The target was the protein PhnG from Bacteroidota, whose family forms part of the bacterial machinery for breaking down phosphonates. Its binding site lay mostly on beta strands, with helices and loops at the margin, and mixed hydrophobic side chains with polar and charged ones.

Target sequence: MQDQDYILCECELQLLEAFVVTLETTVEVQLVKQPALCMTMIQAEDSVEFQPFYLGEALTTECELLVNGTRGIGICLGDEPVRAYCIAFIDAYSQLSDVPMQPVADFLSQQAAIIEHNAKIENDLILRTKVDFKLMEQD

Starting sequence of the 67-residue minibinder: SIPEEDLEYRTGFPLAVETPEGQILELFIEFAYDDETDELVARVTVLKKSSDEPLDFTVSVTLRRLN

Predicted complex (target, then binder):
């Protein structure tokens, strides 16, 4: 569910947390692994000399829990324990067959529109930087 | 353990990185939970490059818990 995790990683935390709280009253939650920091390291190996080099590294937060016995995993960029918890909760909740899904679908739909708008603005800025360079050369 | 091709990758995020040569790569990093090892397994996909030249390196990702 790439779209779900992307939305939950990018949406406003206060709205996400408030939404999750409304669902928590209807289910039983058990933490398996409390939110914890992880290091996500991006490495590369040169194909000619086989020398390793680093492309980057990022702090991420991971959380694991059960909702009515169903496992959910949450991971997100940064030191964000509440967000990782919320992602794990929705991951588990979304796998249940005996709960209403419409509230989750509505929340995700609302947040997706906001995120897509913001992502278009950011992507347009990146693309405009390259295009502006070309236009400057033409002049 | 379960073969990586059979793992269900449900969580992930994009990340932009810059190579030492100044090329920008847009990566998508995905994670799967392996029940047998009780570990997260990561994989990486290159979504976009700022250059049309083929990469002359391979990319890998590792996840390490800090606590």
């Amino acid at each position: 569910m790439q779209d779900q995790d992307y939305i939950l990683c990018e949406c406003e935390l206060q709205l996400l947390e408030a939404f999750v709280v409304t669902l928590e009253t209807t289910v039983e939650v058990q933490l398996v692994k409390q939110p914890a920091l992880c290091m996500t390291m991006i490495q590369a190996e040169d194909s000619v000399e086989f020398q390793p080099f680093y492309l980057g590294e990022a702090l991420t937060t991971e959380c694991e829990l059960l909702v009515n016995g169903t496992r959910g995993i949450g991971i997100c960029l940064g030191d964000e324990p509440v967000r990782a918890y919320c992602i794990a909760f929705i991951d588990a909740y979304s796998q249940l067959s005996d709960v209403p899904m419409q509230p989750v679908a509505d929340f995700l739909s609302q947040q997706a529109a906001i995120i897509e708008h913001n992502a278009k603005i950011e992507n347009d800025l990146i693309l405009r930087t390259k295009v502006d360079f070309k236009l400057m050369e033409q002049d | 353990s379960i073969p990586e091709e059979d793992l269900e990758y449900r969580t992930g995020f994009p990340l932009a990185v810059e190579t030492p040569e100044g090329q920008i790569l847009e990566l998508f990093i995905e994670f799967a939970y392996d029940d047998e090892t009780d570990e997260l397994v990561a994989r990486v996909t290159v979504l976009k490059k700022s250059s049309d030249e083929p990469l002359d390196f391979t990319v890998s990702v590792t996840l390490r818990r800090l606590n």

All structures and binding effects described here were predicted by computation, and none was observed in an experiment.

In the starting design, the binder's fourth strand and its adjoining loops formed backbone hydrogen bonds along the target from L37 to S47, while its other strands laid side chains across the site. Each mutant was made from the running best, initially this design, and compared with it.

The first mutant combined Y to K at position 33, D to N at position 38, D to S at position 56 and R to M at position 64. It was predicted to leave binding about the same and was not kept. On the binder's second strand, the lysine preserved tyrosine's packing against target R71 and I73 and added a salt bridge to E64. Serine removed a negative charge near target D46, positions 56 and 64 retained their backbone bonds, and position 38 had no lasting contact in either form. The apparently better charge pairing brought no net gain.

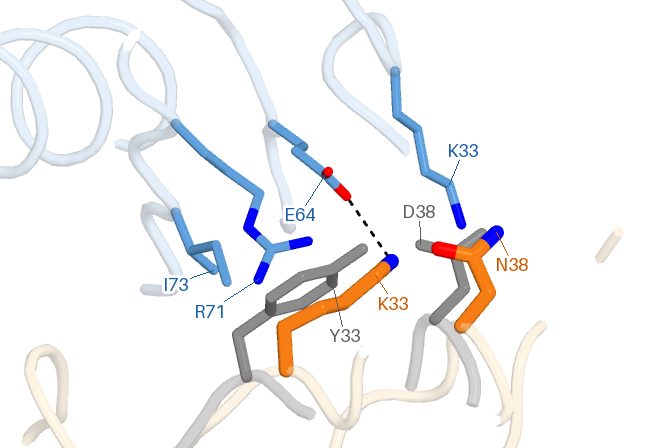
Y to K at position 33 and D to N at position 38, with old side chains gray, new ones orange, and target K33, E64, R71 and I73 blue. Only one of the repeated predictions is pictured each time, with dashes for its possible hydrogen bonds; only those that persist from model to model count as bonds in the text.

L to H at position 63, on the fourth strand, was expected to enhance affinity greatly. Leucine had rested against target C38 and T40. Histidine still met C38, reached I75 and formed hydrogen bonds with T40 and E62. Its ring probably suited this partly polar spot because it could both pack and satisfy hydroxyl and carboxylate groups. This mutant became the running best.

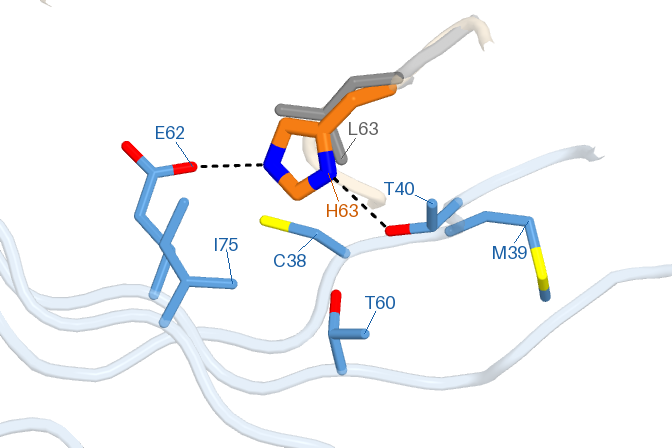
L to H at position 63, with target C38, T40, E62 and I75.

Together, G to R at position 12, P to Y at position 20, F to V at position 31 and R to I at position 65 were predicted to destabilize the complex severely, and were dropped. Isoleucine stayed against target C38 but gave up the old arginine's salt bridge to E62 and packing with K33. Tyrosine lost the loop proline's contact with target F53, whereas valine still reached I75. The new arginine paired with target D3, apparently too little compensation, though no single substitution could be blamed.

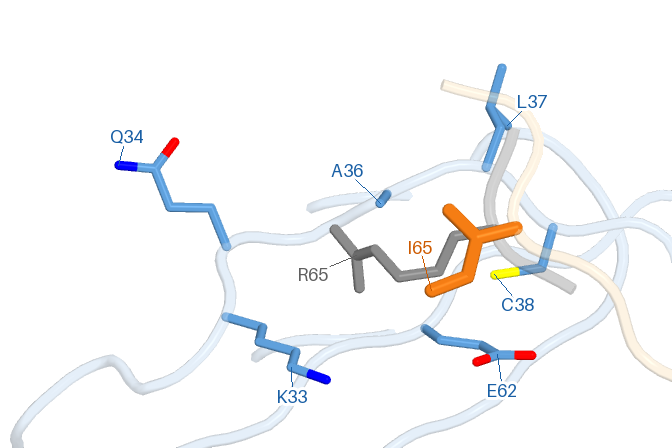
R to I at position 65, with target K33, C38 and E62.

F to N at position 13, on the first strand, was predicted to diminish binding. Phenylalanine had spanned target T40, T60, I75 and L77, whereas asparagine touched C9 and formed a hydrogen bond with E10. That bond probably could not repay the loss of a broad nonpolar contact, and phenylalanine stayed.

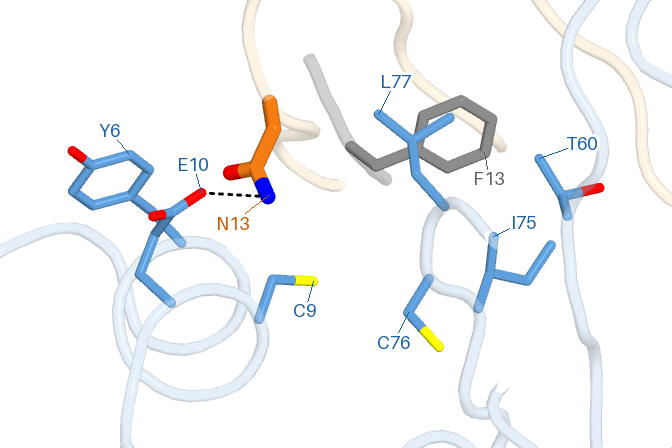
F to N at position 13, with target C9, E10, T60, I75 and L77.

With V to A at position 61, affinity was expected to change little. This fourth-strand valine had leaned on target I42, while alanine only grazed T40, M41 and I42. The valine's packing therefore seemed dispensable, but the running best remained as it was.

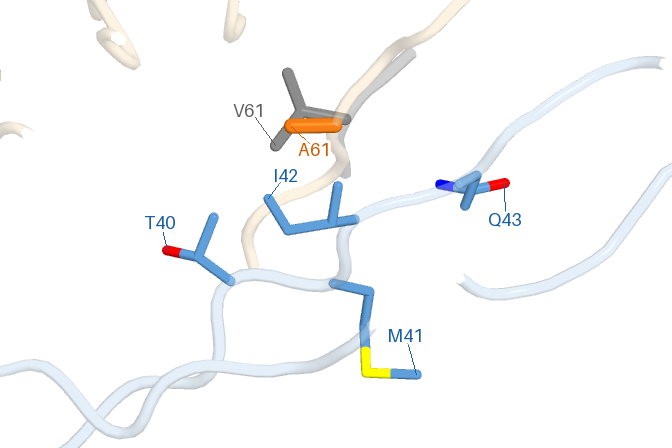
V to A at position 61, with target T40, M41 and I42.

H to F at position 63 was expected to reduce affinity, so histidine was retained. Phenylalanine kept the contact with target C38 but lost I75 and the hydrogen bonds to T40 and E62. Since leucine had also ranked below histidine, the position appeared to reward polar atoms that neither hydrophobic side chain could supply.

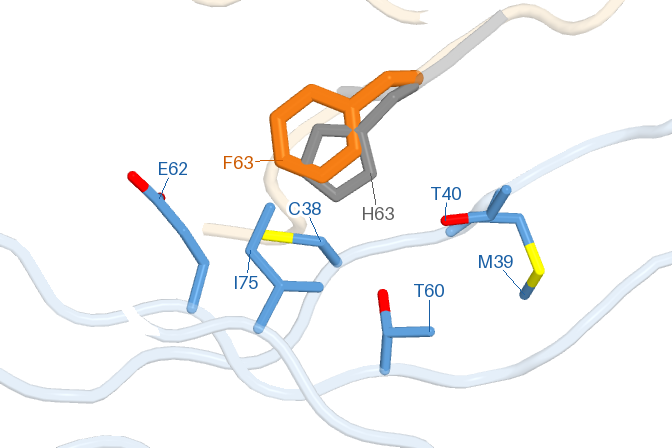
H to F at position 63, with target C38, T40, E62 and I75.

The next mutant carried F to L at position 28, E to K at position 30, Y to R at position 33 and V to A at position 61. It was predicted to stabilize the complex and became the running best with all four substitutions. On the second strand, a glutamate without a stable partner gave way to a lysine that formed salt bridges with target D3 and D5. Arginine kept tyrosine's packing against target R71, despite their like charges, and added packing with K33 and salt bridges to E62 and E64. Leucine lost phenylalanine's contacts with target Q2 and Y6, and alanine drew back from I42. The new charge pairs were a plausible source of the gain, especially as the alanine had been neutral alone.

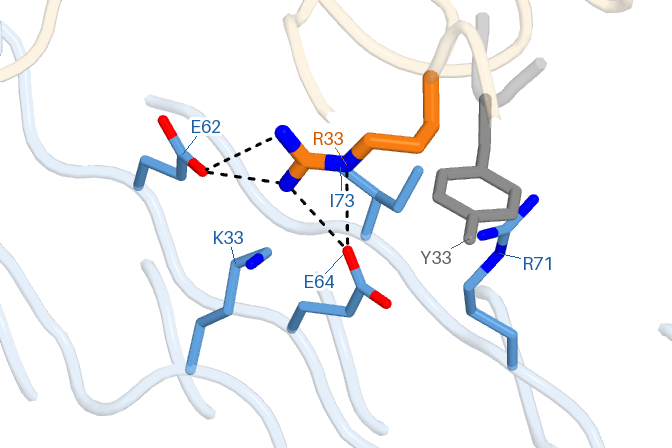
Y to R at position 33, with target K33, E62, E64 and R71.

V to S at position 59 was predicted to destabilize the complex and was set aside. From the fourth strand, valine had packed against target L55, while serine merely brushed Q43, A44 and L55. A small hydroxyl-bearing side chain was probably a poor cover for the hydrophobic leucine.

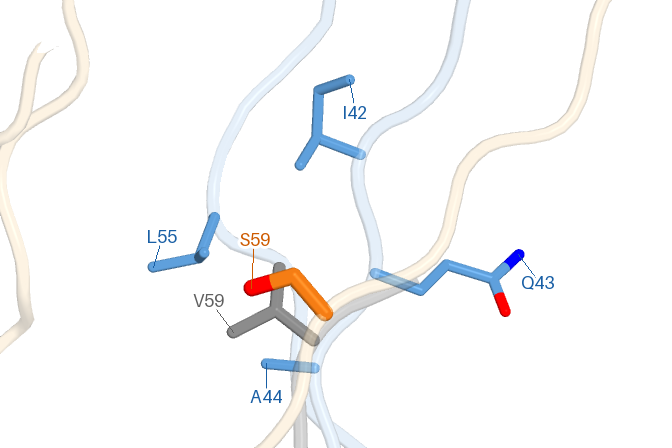
V to S at position 59, with target Q43, A44 and L55.

Pairing L to I at position 15 with S to Y at position 60 was predicted to boost binding, and both entered the running best. On the first strand, isoleucine held leucine's contact with target I42 but not with A58. On the fourth, tyrosine preserved serine's backbone bond to target Q43 and also lay against Q43 and A44. This extra packing across the paired strands may have supplied the benefit, although neither substitution was tried alone.

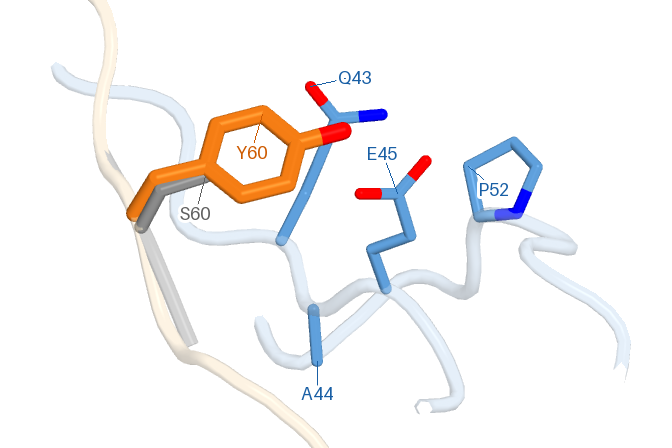
S to Y at position 60, with target Q43, A44, E45 and P52.

A mutant with F to R at position 13 and P to A at position 14 was expected to reduce affinity sharply. Arginine touched target C9 and C76 and bonded to the backbone of I75, but abandoned phenylalanine's packing with T40, T60, I75 and L77. Alanine lost proline's contact with target Y6 and scarcely reached L77. Stripping nonpolar contacts from neighboring positions probably explained the result, and neither substitution was kept.

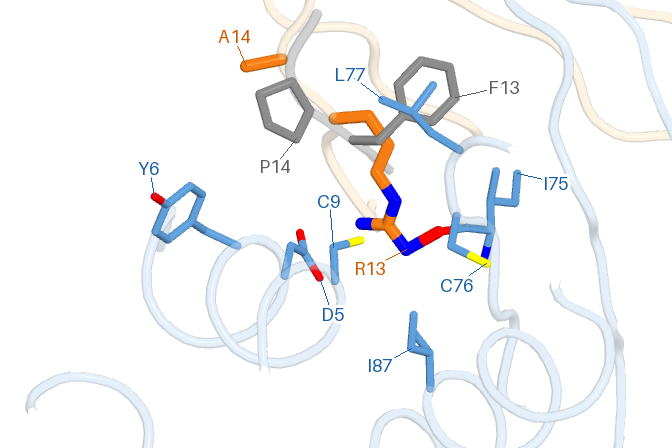
F to R at position 13 and P to A at position 14, with target Y6, C9, I75, C76 and L77.

T to H at position 58 was predicted to leave the complex about as stable as before. Both residues made the same backbone hydrogen bond from the fourth strand to target E45, an interaction that needed no particular side chain. The running best kept its threonine.

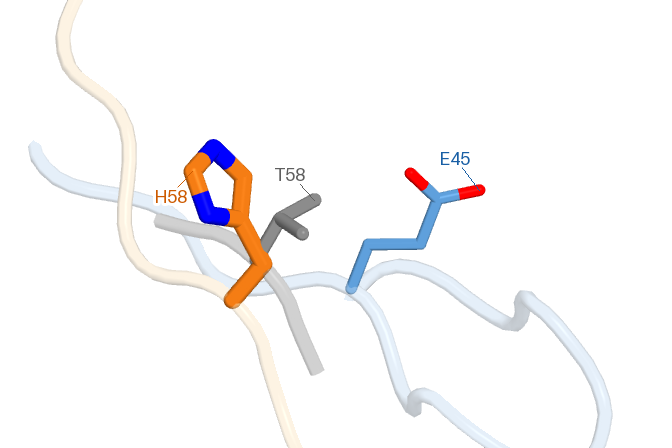
T to H at position 58, with target E45.

Another mutant joined G to H at position 12, L to V at position 40, A to W at position 61 and H to W at position 63. It was predicted to diminish binding greatly and was discarded. The new histidine added bonds to target D5 and Y6, while the shorter valine withdrew from E62 and I73. Binder W61 covered target T40, I42 and A58, and binder W63 packed broadly but lacked histidine's hydrogen bonds to target T40 and E62. Binder F13 also lost target T40 and T60, suggesting that the bulky rings crowded it, although the individual effects could not be separated.

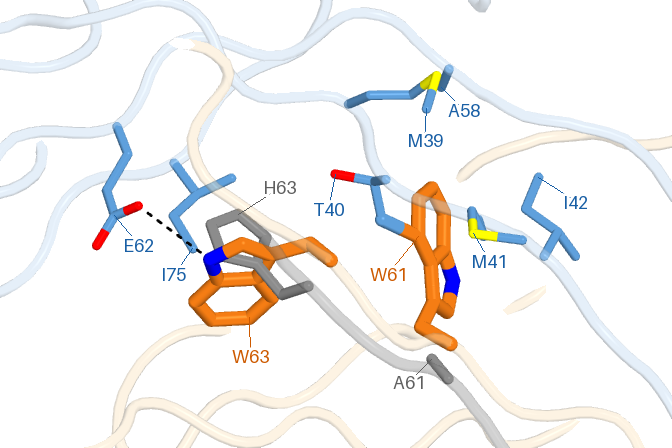
H to W at position 63 and A to W at position 61, with target T40, I42, A58, E62 and I75.

F to I at position 13, combined with T to L at position 58, was expected to reduce affinity and was not carried forward. Isoleucine retained target I75, C76 and L77 but fell short of T40 and T60, and leucine preserved the backbone bond to E45. Because position 58 had tolerated histidine, the shorter reach at position 13 was the likelier cause.

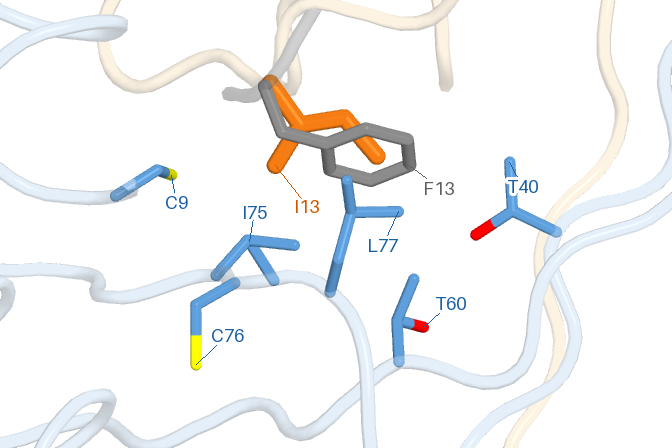
F to I at position 13, with target T40, T60, I75, C76 and L77.

K to Q at position 30 was predicted to diminish binding. Neutral glutamine only skimmed target Q2 and D5, forfeiting lysine's salt bridges to D3 and D5, and binder R33 also lost its pairing with target E62. This single substitution supported a role for positive charge at position 30, and lysine stayed.

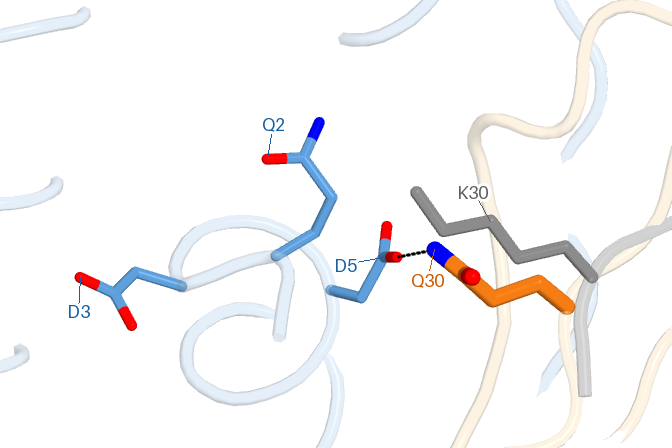
K to Q at position 30, with target Q2, D3 and D5.

The combination of G to I at position 12, T to M at position 19, L to Y at position 40 and L to F at position 66 was predicted to destabilize the complex markedly. Isoleucine met target I75 but lost glycine's backbone bond to D5. Methionine added target F53, tyrosine added I75 and a hydrogen bond to E64, and phenylalanine exchanged C38 for L59. Binder T11 and F13 both lost contacts, so a disturbance around position 12 may have outweighed the additions. The running best was unchanged.

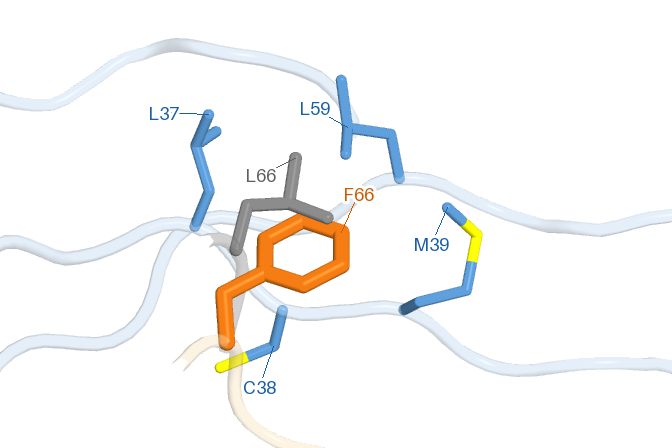
L to F at position 66, with target L37, C38, M39 and L59.

T to Y at position 11, in the loop before the first strand, was expected to reduce affinity and was not adopted. Threonine had bonded to the backbone of target I73 and rested against D91. Tyrosine lost that bond but packed against both residues, and gained a hydrogen bond to D91 and a backbone bond to D5. Meanwhile binder F13 lost target T40 and I75, and binder F31 lost target T40, so accommodating the larger ring may have cost packing elsewhere.

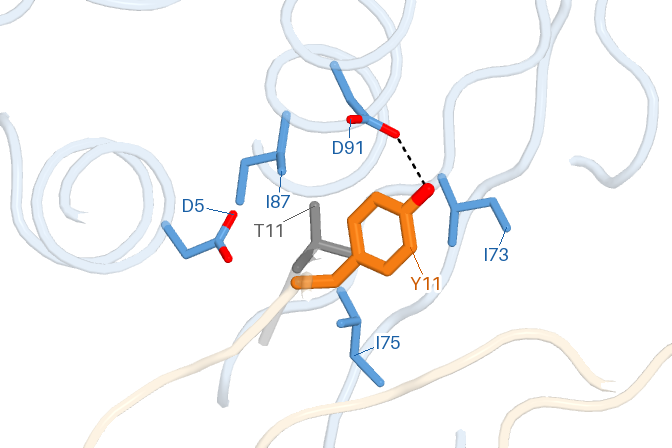
T to Y at position 11, with target D5, I73, I75 and D91.

The best design overall was the mutant that added I15 and Y60 to the binder's earlier L28, K30, R33, A61 and H63. Together these substitutions were expected to enhance affinity greatly over the starting design.

Its sequence was: SIPEEDLEYRTGFPIAVETPEGQILELLIKFARDDETDELVARVTVLKKSSDEPLDFTVYATHRRLN

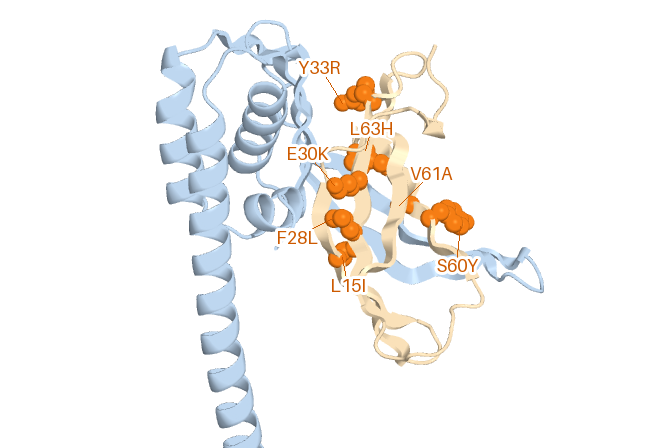
The whole final complex, with the target pale blue, the binder pale orange and side chains that differ from the start as orange spheres.

The predictions favored a binder that paired its fourth strand with the target's backbone and matched its side chains to the mixed surface alongside. The clearest preferences were for phenylalanine at position 13, spanning target T40, T60 and I75 to L77, and histidine at position 63, hydrogen bonding to target T40 and E62. They also favored a hydrophobic valine at position 59 against target L55, a positive lysine at position 30 beside target D3 and D5, and a compact threonine at position 11. Arginine at position 33 and tyrosine at position 60 had support only in combinations, while positions 58 and 61 tolerated histidine and alanine, respectively.

The changes to avoid, by the same predictions, were smaller or polar replacements at positions 13 and 59, nonpolar ones at position 63, loss of charge at position 30 and a large ring at position 11. Every mutant that replaced binder G12 also fared much worse, though always with other substitutions present. Added contacts were generally disfavored when they came at the expense of the packing of binder F13 or the hydrogen bonds of binder H63.